Interviewer: The target is a bacterial acylphosphatase: MKHYHIIVQGKVQGVGFRYFTALQAGEFDLVGFVRNSADGSVEIEVEGPEERIKHFIEKVKGGSPFSQVDKLSYSEQNHLANFSSFKIHY

The starting antibody Fv, numbered sequentially along each chain, is: VH: QVQLQESGPGLVKPSETLSLTCSVSGASIGSYQWIWIRQPAGKGLEWIGRFIEDGFTFYNPSLRSRVTMSVDTSKNQFSLKLTSVTAADTAVYYCARHDLEDVDRFAFDYWGQGTLVTVSS VL: DIQMTQSPATLSASVGDRVSITCRASQSISKRLAWYQQKPGKAPKLLIYKASNLESGVPSRFSGSGSGSEFTLTISSLQPDDFAIYYCQQETFNSATFGQGTKVEIK

The predicted pose of the binder on its target:
């Protein structure tokens, strides 16, 4: 079980990207959240087996229809947050 | 507690526009996903359109050319318009909320009670 | 577009019977499938989400199984309250298609 923090930049707000991200999290049985940030980026926290997180990140990098991912950065956190589900936040 | 209520004219003339509103209480409409669904008498459920976020909406391909949805956050309402209606559009129309407690649930947990719209020939 | 095909269309059964309803998707939807129960004059009620998870307040005699393109709703011992119409529903990024419905009626 790992915990990753992810920032996605590009045309990623107002195009269904948070919902796309949640669908990918569900596909890989991951928990956490996704939210829009005021600077136009999308912030993701995700928790689960590291192999699943890496596959999830590759799907998110590809983006959703109508989005454009210009940059994705991530870092492993030194603790588990113990999320119970994957949620879309504001 | 979240409650949804459909409203609009129960009778619409052929070729005109069907217009419905879903009023939402107990939740902010801009913070969730919403759907319109219809059901002709004795028939199954058909999704019409899904509000995803910030004006981003998907429509059922079979209805896409005739349907629009809109959101009024100040009134906490979302609306459906279906143009050029025929008798085939007579149905009970439901609005519903996407369950976001766990986005892996992929389900609609709150439904309005439905409103019958009849298209008179 | 993803088509959802339920079978059977009508199921006649007696109280106490074990009954199963199947739902097939025209393409893989992973576990993104819900089951609903609808009684006359009422809105659908959520029973099962994510293919196999029981919604809170739903009796344990209901269960769901499957993944990918084939899914099953099972009622282990049919009760009088269970005579209704059942729908499956898929969710993908741009779609939310329902099955045609299965009417469960008294034999």
């Amino acid at each position: 079980m790992k915990h990753y923090h992810i920032i996605v930049q590009g045309k990623v707000q107002g195009v269904g990207f948070r919902y796309f991200t949640a669908l990918q999290a569900g596909e890989f049985d991951l928990v956490g959240f996704v939210r829009n940030s005021a600077d136009g980026s999308v912030e993701i926290e995700v928790e689960g087996p590291e192999e699943r997180i890496k596959h999830f990140i590759e799907k998110v990098k590809g983006g959703s229809p109508f989005s454009q991912v210009d940059k994705l950065s991530y870092s492993e956190q030194n603790h588990l947050a113990n999320f119970s589900s994957f949620k879309i936040h504001y | 507690q979240v409650q949804l209520q459909e409203s609009g004219p129960g009778l619409v003339k052929p070729s005109e526009t069907l217009s419905l509103t879903c009023s939402v209480s107990g939740a902010s409409i801009g913070s969730y996903q919403w759907i319109w669904i219809r059901q002709p008498a004795g028939k199954g459920l058909e999704w019409i359109g899904r509000f995803i976020e910030d004006g981003f909406t998907f429509y059922n391909p079979s209805l896409r050319s005739r349907v629009t949805m809109s959101v009024d956050t100040s009134k906490n309402q979302f609306s459906l318009k279906l143009t050029s209606v025929t008798a085939a559009d007579t149905a009970v129309y439901y609005c519903a909320r996407h369950d976001l407690e766990d986005v892996d649930r992929f389900a609609f947990d709150y439904w309005g009670q439905g409103t019958l719209v009849t298209v008179s020939s | 577009d993803i088509q959802m095909t339920q079978s059977p269309a009508t199921l006649s059964a007696s109280v106490g019977d074990r009954v199963s309803i199947t739902c097939r998707a025209s393409q893989s939807i992973s576990k993104r499938l819900a089951w609903y129960q609808q009684k006359p004059g009422k809105a659908p009620k959520l029973l099962i989400y994510k293919a196999s998870n029981l919604e809170s307040g739903v009796p344990s005699r209901f269960s769901g199984s499957g993944s990918g393109s084939e899914f099953t709703l099972t009622i282990s011992s049919l009760q009088p309250d269970d005579f209704a119409i059942y729908y499956c529903q898929q969710e993908t990024f741009n779609s939310a298609t329902f099955g045609q419905g299965t009417k469960v009626e008294i034999k």

Designer: All structures and binding changes here are computational predictions, not observations.

Interviewer: The first round pairs heavy Asp102Ser with light Ser30Asp. The original aspartate rests against target Ser85, and the original serine hydrogen-bonds to target Glu27. Would the pair be worth keeping?

Designer: No, predicted binding declines sharply. The complex cannot be placed reliably, so the new contacts are unknown. An aspartate beside target Glu27 might be repelled, but either mutation could be responsible.

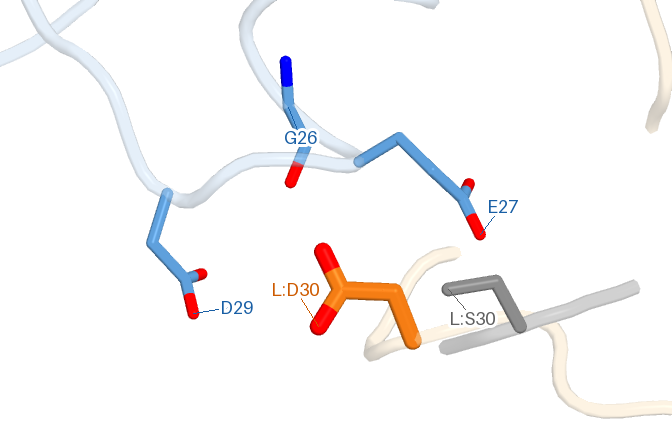
Light Ser30Asp near target Glu27, with the old side chain gray, the new one orange and target residues blue. These views use one predicted model apiece and draw its polar contacts as dashes; the text counts only contacts that most of the models share.

Interviewer: Heavy Asp104 has no stable target contact. Does Asp104Leu compromise binding relative to the reference, our best design so far?

Designer: No, it is predicted to match it. Leucine meets target Phe86, but heavy Val103 loses its hold on target Ala22 and Phe86, perhaps an even trade. The reference stands.

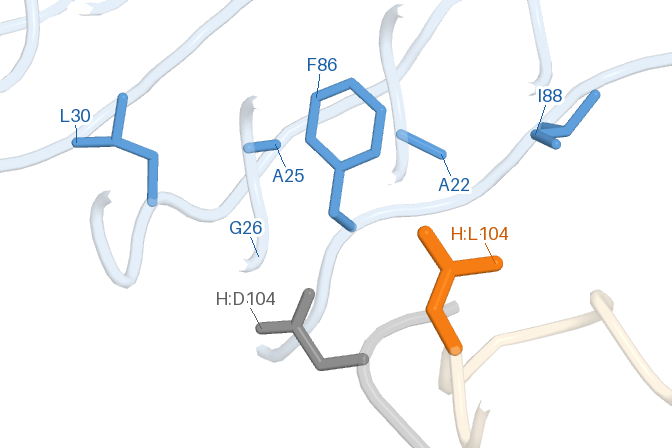
Heavy Asp104Leu near target Ala22 and Phe86.

Interviewer: Heavy Phe56 lies against target Val15, Gly16 and Phe66. Is binding preserved, improved or reduced when heavy Phe56Ser accompanies heavy Asp104Leu?

Designer: Greatly reduced, in the prediction. Serine only grazes target residues 14–16, while leucine meets target Ala22. Since the leucine alone is neutral, losing the aromatic ring is the likelier cause.

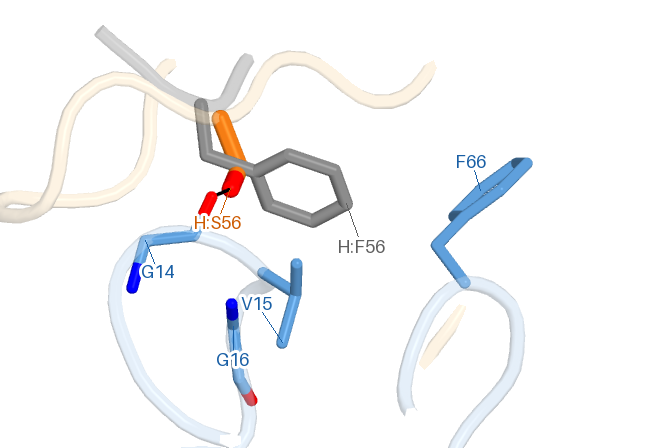
Heavy Phe56Ser near target Val15, Gly16 and Phe66.

Interviewer: Light Lys31 has no lasting contact, while light Arg32 forms a salt bridge with target Glu27. Would Lys31Tyr with Arg32Leu be worth adopting?

Designer: Yes, predicted binding improves, and both enter the reference. Tyrosine lies against target Gly26 and Glu27 and hydrogen-bonds to their backbone, while leucine brushes target Leu23. Those contacts may outweigh the lost bridge, though neither mutation is tested alone.

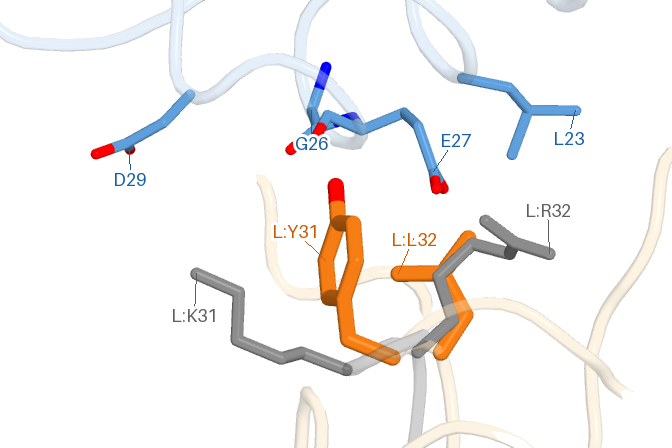
Light Lys31Tyr and Arg32Leu near target Leu23, Gly26 and Glu27.

Interviewer: Heavy Ser31 grazes target Tyr90. Does Ser31Glu compromise binding?

Designer: No, computed binding is about level. Glutamate also only skims that ring, apparently adding little, so serine stays.

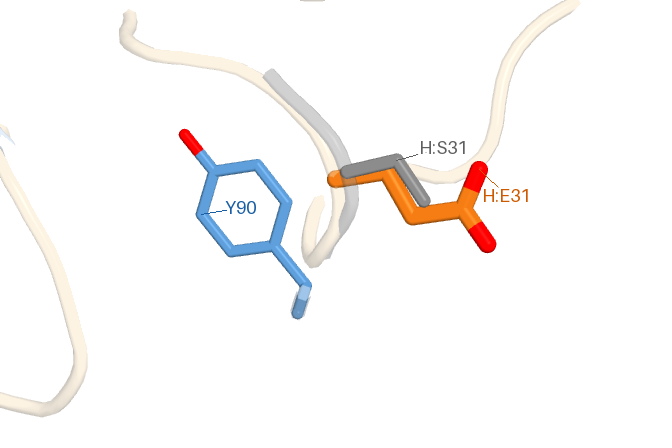
Heavy Ser31Glu near target Tyr90.

Interviewer: Heavy Glu53 touches target Gly14, bonds to the backbone of Val15 and Gly16, and pairs with Arg18. Heavy Phe56 still covers its patch. How does binding fare with Glu53Asp and Phe56Ser?

Designer: It is predicted to fall steeply. Aspartate sits against target Tyr90 instead, and serine scarcely reaches the glycine-rich target loop. Both side chains may be too short.

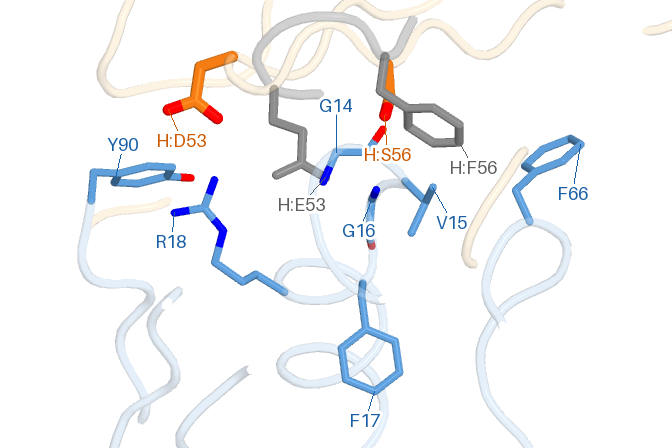
Heavy Glu53Asp and Phe56Ser near target Gly16, Arg18, Phe66 and Tyr90.

Interviewer: Heavy Asp104 now brushes target Ser85 and Phe86. Would Asp104Leu be worth keeping alongside heavy Glu53Asp, which shortens that loop-binding glutamate?

Designer: No, modelled binding declines. Leucine meets target Phe86, and aspartate keeps the bridge to target Arg18 without the backbone bonds. That suggests reach matters as well as charge.

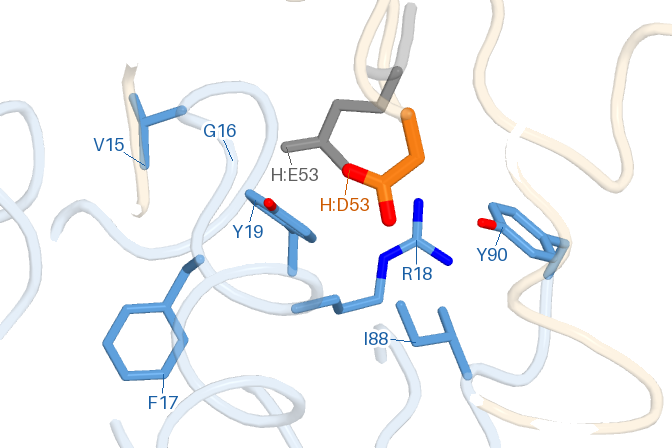
Heavy Glu53Asp near target Arg18 and Tyr90.

Interviewer: Heavy Phe106 nestles against target Tyr19, Ala22 and Leu23. Does Phe106Ile compromise binding?

Designer: No, the prediction roughly matches the reference, which stays. Isoleucine just reaches target Leu23, but heavy Val103 regains packing and a backbone bond with target Phe86, possibly compensating.

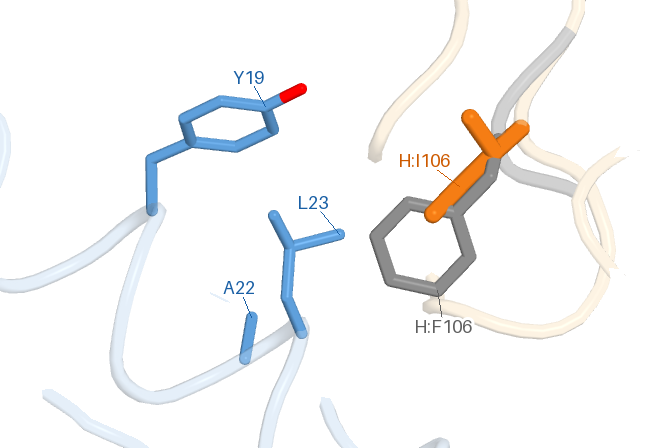
Heavy Phe106Ile near target Tyr19, Ala22 and Leu23.

Interviewer: With heavy Phe106 on that helix and heavy Asp104 skimming target Ser85 and Phe86, is binding preserved, improved or reduced by Phe106Tyr plus Asp104Leu?

Designer: Much reduced, as computed. Tyrosine contacts target Ala22, Leu23 and Gly26, bonding to the Ala22 backbone, and leucine meets target Phe86. Packing on target Tyr19 is lost, but isoleucine loses that too, so the contacts don't explain the drop.

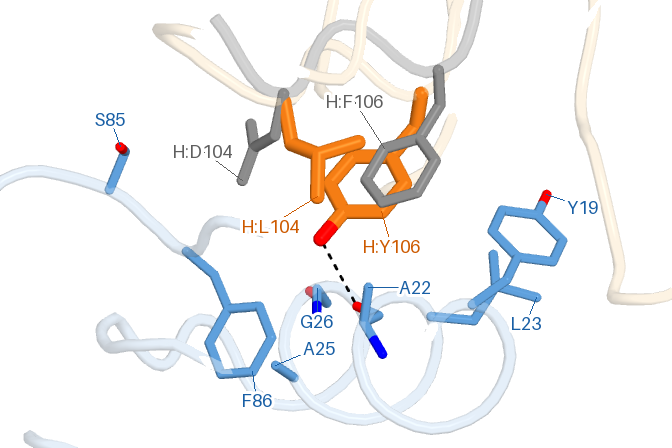
Heavy Phe106Tyr and Asp104Leu near target Ala22, Leu23 and Phe86.

Interviewer: Heavy Glu101 hydrogen-bonds through its backbone to target Lys87. Would Glu101Ala be worth keeping?

Designer: Yes, predicted binding improves greatly, and it joins the reference. Alanine rests on target Tyr90, heavy Leu100 gains a backbone-to-backbone bond with target Ile88, and light Glu91 settles against target Tyr19. The small, uncharged side chain probably lets heavy CDR3 fit closer.

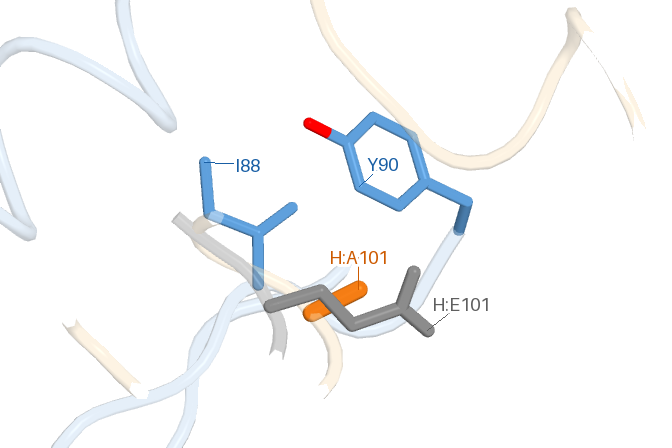
Heavy Glu101Ala near target Ile88 and Tyr90.

Interviewer: Now the backbone of heavy Asp102 bonds to target Lys87. Does Asp102Gly compromise binding?

Designer: Yes, severely, in the prediction. That bond survives, but the new contacts with target Ile88 and Tyr90 disappear. Aspartate may help maintain a loop shape that flexible glycine cannot.

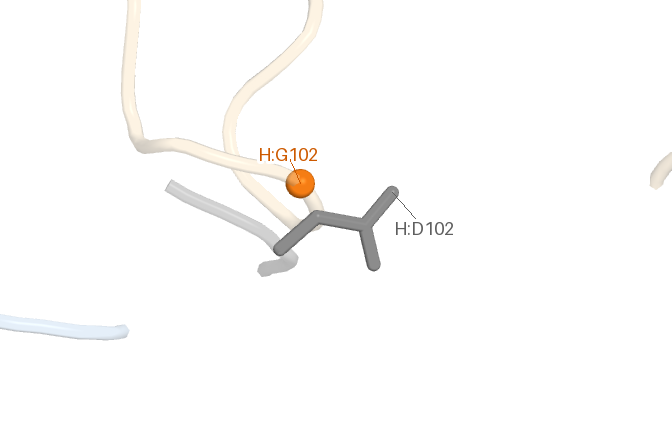
Heavy Asp102Gly, with no target residue close enough to draw.

Interviewer: Heavy Tyr32 lightly touches target Tyr90. Is binding preserved, improved or reduced after Tyr32His?

Designer: Predicted binding is reduced. Histidine makes the same faint contact, so the interface offers no clear explanation.

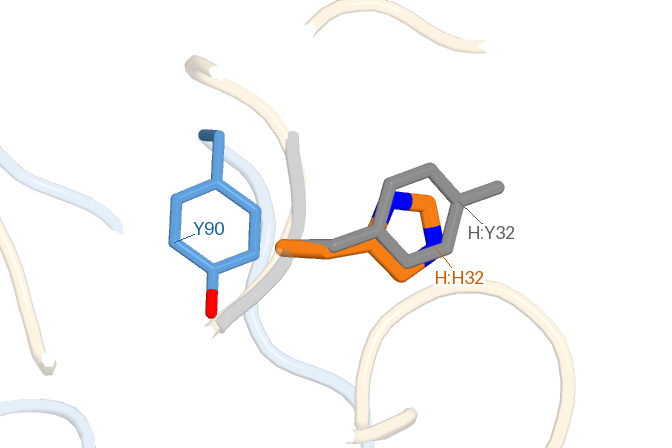
Heavy Tyr32His near target Tyr90.

Interviewer: Heavy Ser31 now rests on target Tyr90, which heavy Tyr32 grazes. Would Ser31Arg with Tyr32Glu be worth adopting?

Designer: No, expected binding drops sharply. Arginine still meets that ring, but glutamate finds no partner, and heavy Leu100 loses its bond to target Ile88 as heavy Ala101 leaves target Tyr90. The pair may unsettle the neighbouring CDR3.

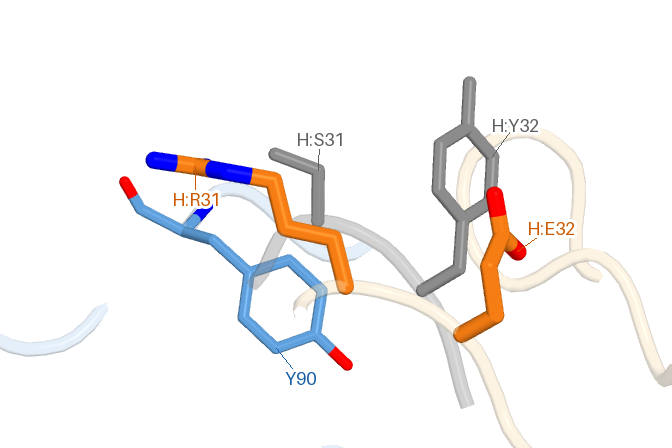
Heavy Ser31Arg and Tyr32Glu near target Tyr90.

Interviewer: Heavy Arg50 touches and hydrogen-bonds to target Tyr19, as light Tyr31 does with target Gly26. Do heavy Arg50Trp and light Tyr31Asn compromise binding?

Designer: Yes, the predicted loss is large. Tryptophan lies against target Tyr19 without the hydrogen bond, and asparagine makes no stable contact. Losing either polar anchor could contribute.

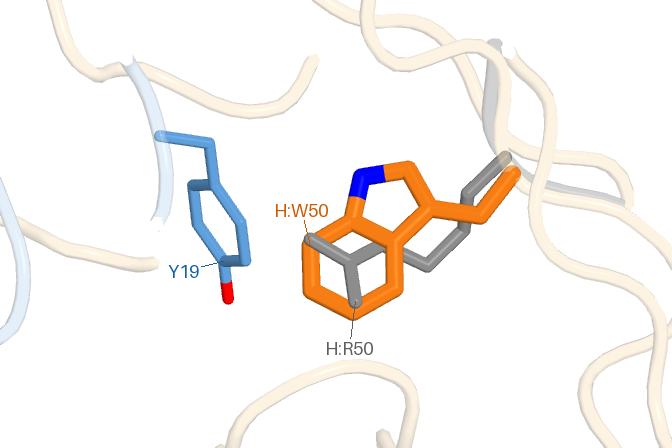
Heavy Arg50Trp near target Tyr19.

Interviewer: In this reference, heavy Glu53 engages target Gly14, Gly16 and Arg18, and heavy Phe56 covers target Val15, Gly16 and Phe66. How does binding respond to Glu53Asp with Phe56Ser here?

Designer: Modelled binding is again greatly reduced. Aspartate pairs with target Arg18 and serine bonds to the backbone of target Gly16, but these polar contacts apparently cannot replace the original fit.

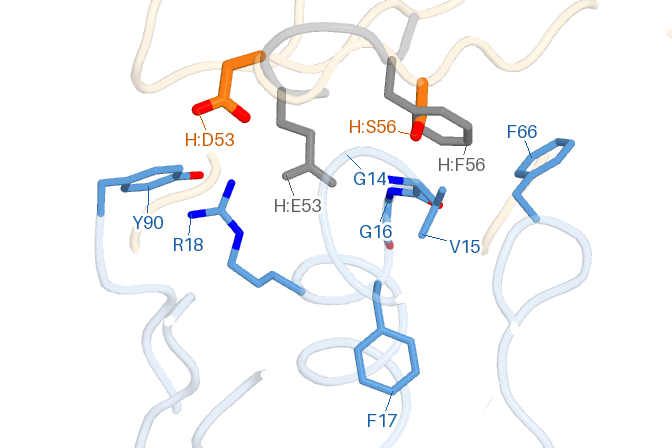
Heavy Glu53Asp and Phe56Ser near target Gly16, Arg18 and Phe66.

Interviewer: Heavy Gly30 skims target Tyr90, and heavy Ile52 presses on target Tyr19. Would Gly30Lys with Ile52Leu be worth keeping?

Designer: No, computed binding declines steeply. Lysine finds no steady partner. Leucine still meets target Tyr19, but heavy Glu53 abandons target Gly14, Gly16 and Arg18. That displacement may be the cost, and either mutation could cause it.

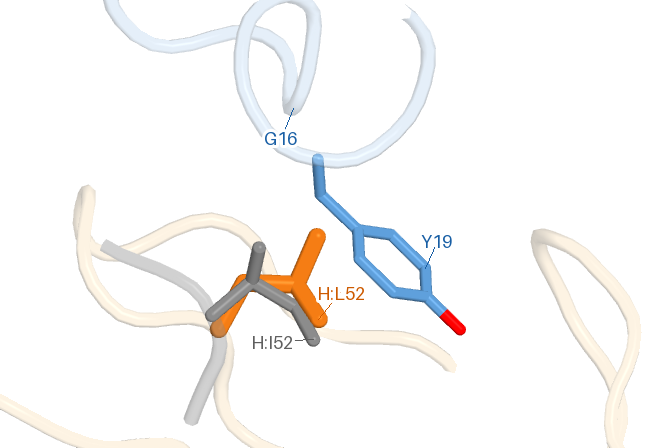
Heavy Ile52Leu near target Gly16 and Tyr19.

Interviewer: Heavy Asp54 just reaches target Gly14. Does Asp54Gln compromise binding?

Designer: Yes, predicted binding is far weaker. Glutamine has no lasting contact, but so small a change in contacts doesn't account for the loss.

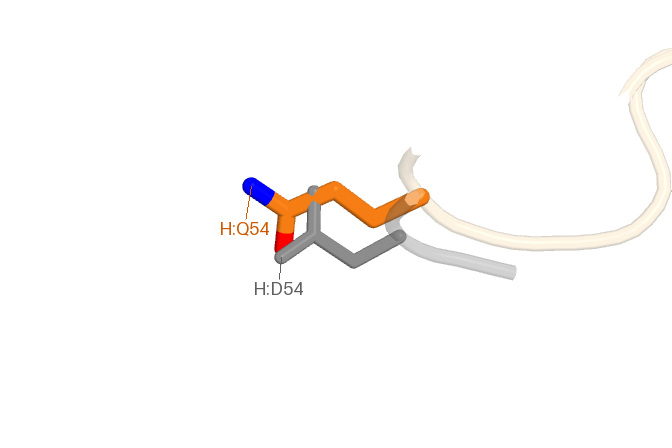
Heavy Asp54Gln, with no target residue close enough to draw.

Interviewer: Which design comes out best?

Designer: The one carrying light Lys31Tyr, light Arg32Leu and heavy Glu101Ala, predicted to bind far better than the start: VH: QVQLQESGPGLVKPSETLSLTCSVSGASIGSYQWIWIRQPAGKGLEWIGRFIEDGFTFYNPSLRSRVTMSVDTSKNQFSLKLTSVTAADTAVYYCARHDLADVDRFAFDYWGQGTLVTVSS VL: DIQMTQSPATLSASVGDRVSITCRASQSISYLLAWYQQKPGKAPKLLIYKASNLESGVPSRFSGSGSGSEFTLTISSLQPDDFAIYYCQQETFNSATFGQGTKVEIK

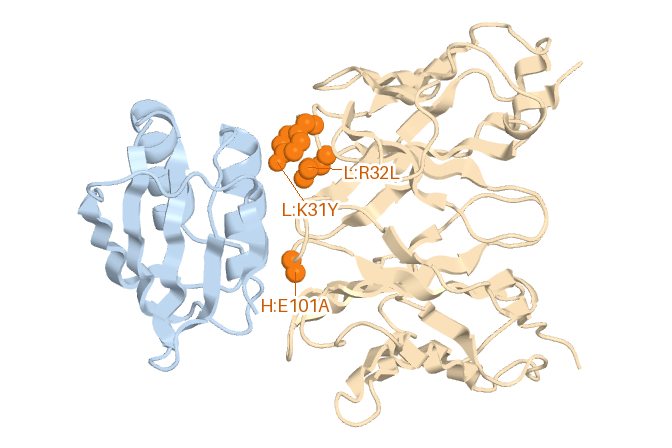
The final complex, with the target pale blue, the binder pale orange and the mutated side chains as orange spheres.

Interviewer: What does this target want from a binder?

Designer: The predictions favor surrounding target Tyr19 with hydrogen bonds from heavy Arg50, light Glu91 and the light Thr92 backbone, plus hydrophobic packing from heavy Ile52, Leu100 and Phe106 and light Phe93. Isoleucine is tolerated at heavy 106.

At the target's glycine-rich loop, they favor a long acidic side chain at heavy 53, reaching both the backbone and target Arg18, and an aromatic ring at heavy 56. Near target Ile88 and Tyr90, they prefer small alanine to glutamate at heavy 101. Beside target Leu23 and Gly26, they prefer tyrosine and leucine together at light 31 and 32.

They argue against shortening heavy 53 and 56 together, and for caution with heavy Tyr32, Asp54 and Asp102. Those side chains touch the target little, yet the replacements tried all weaken predicted binding.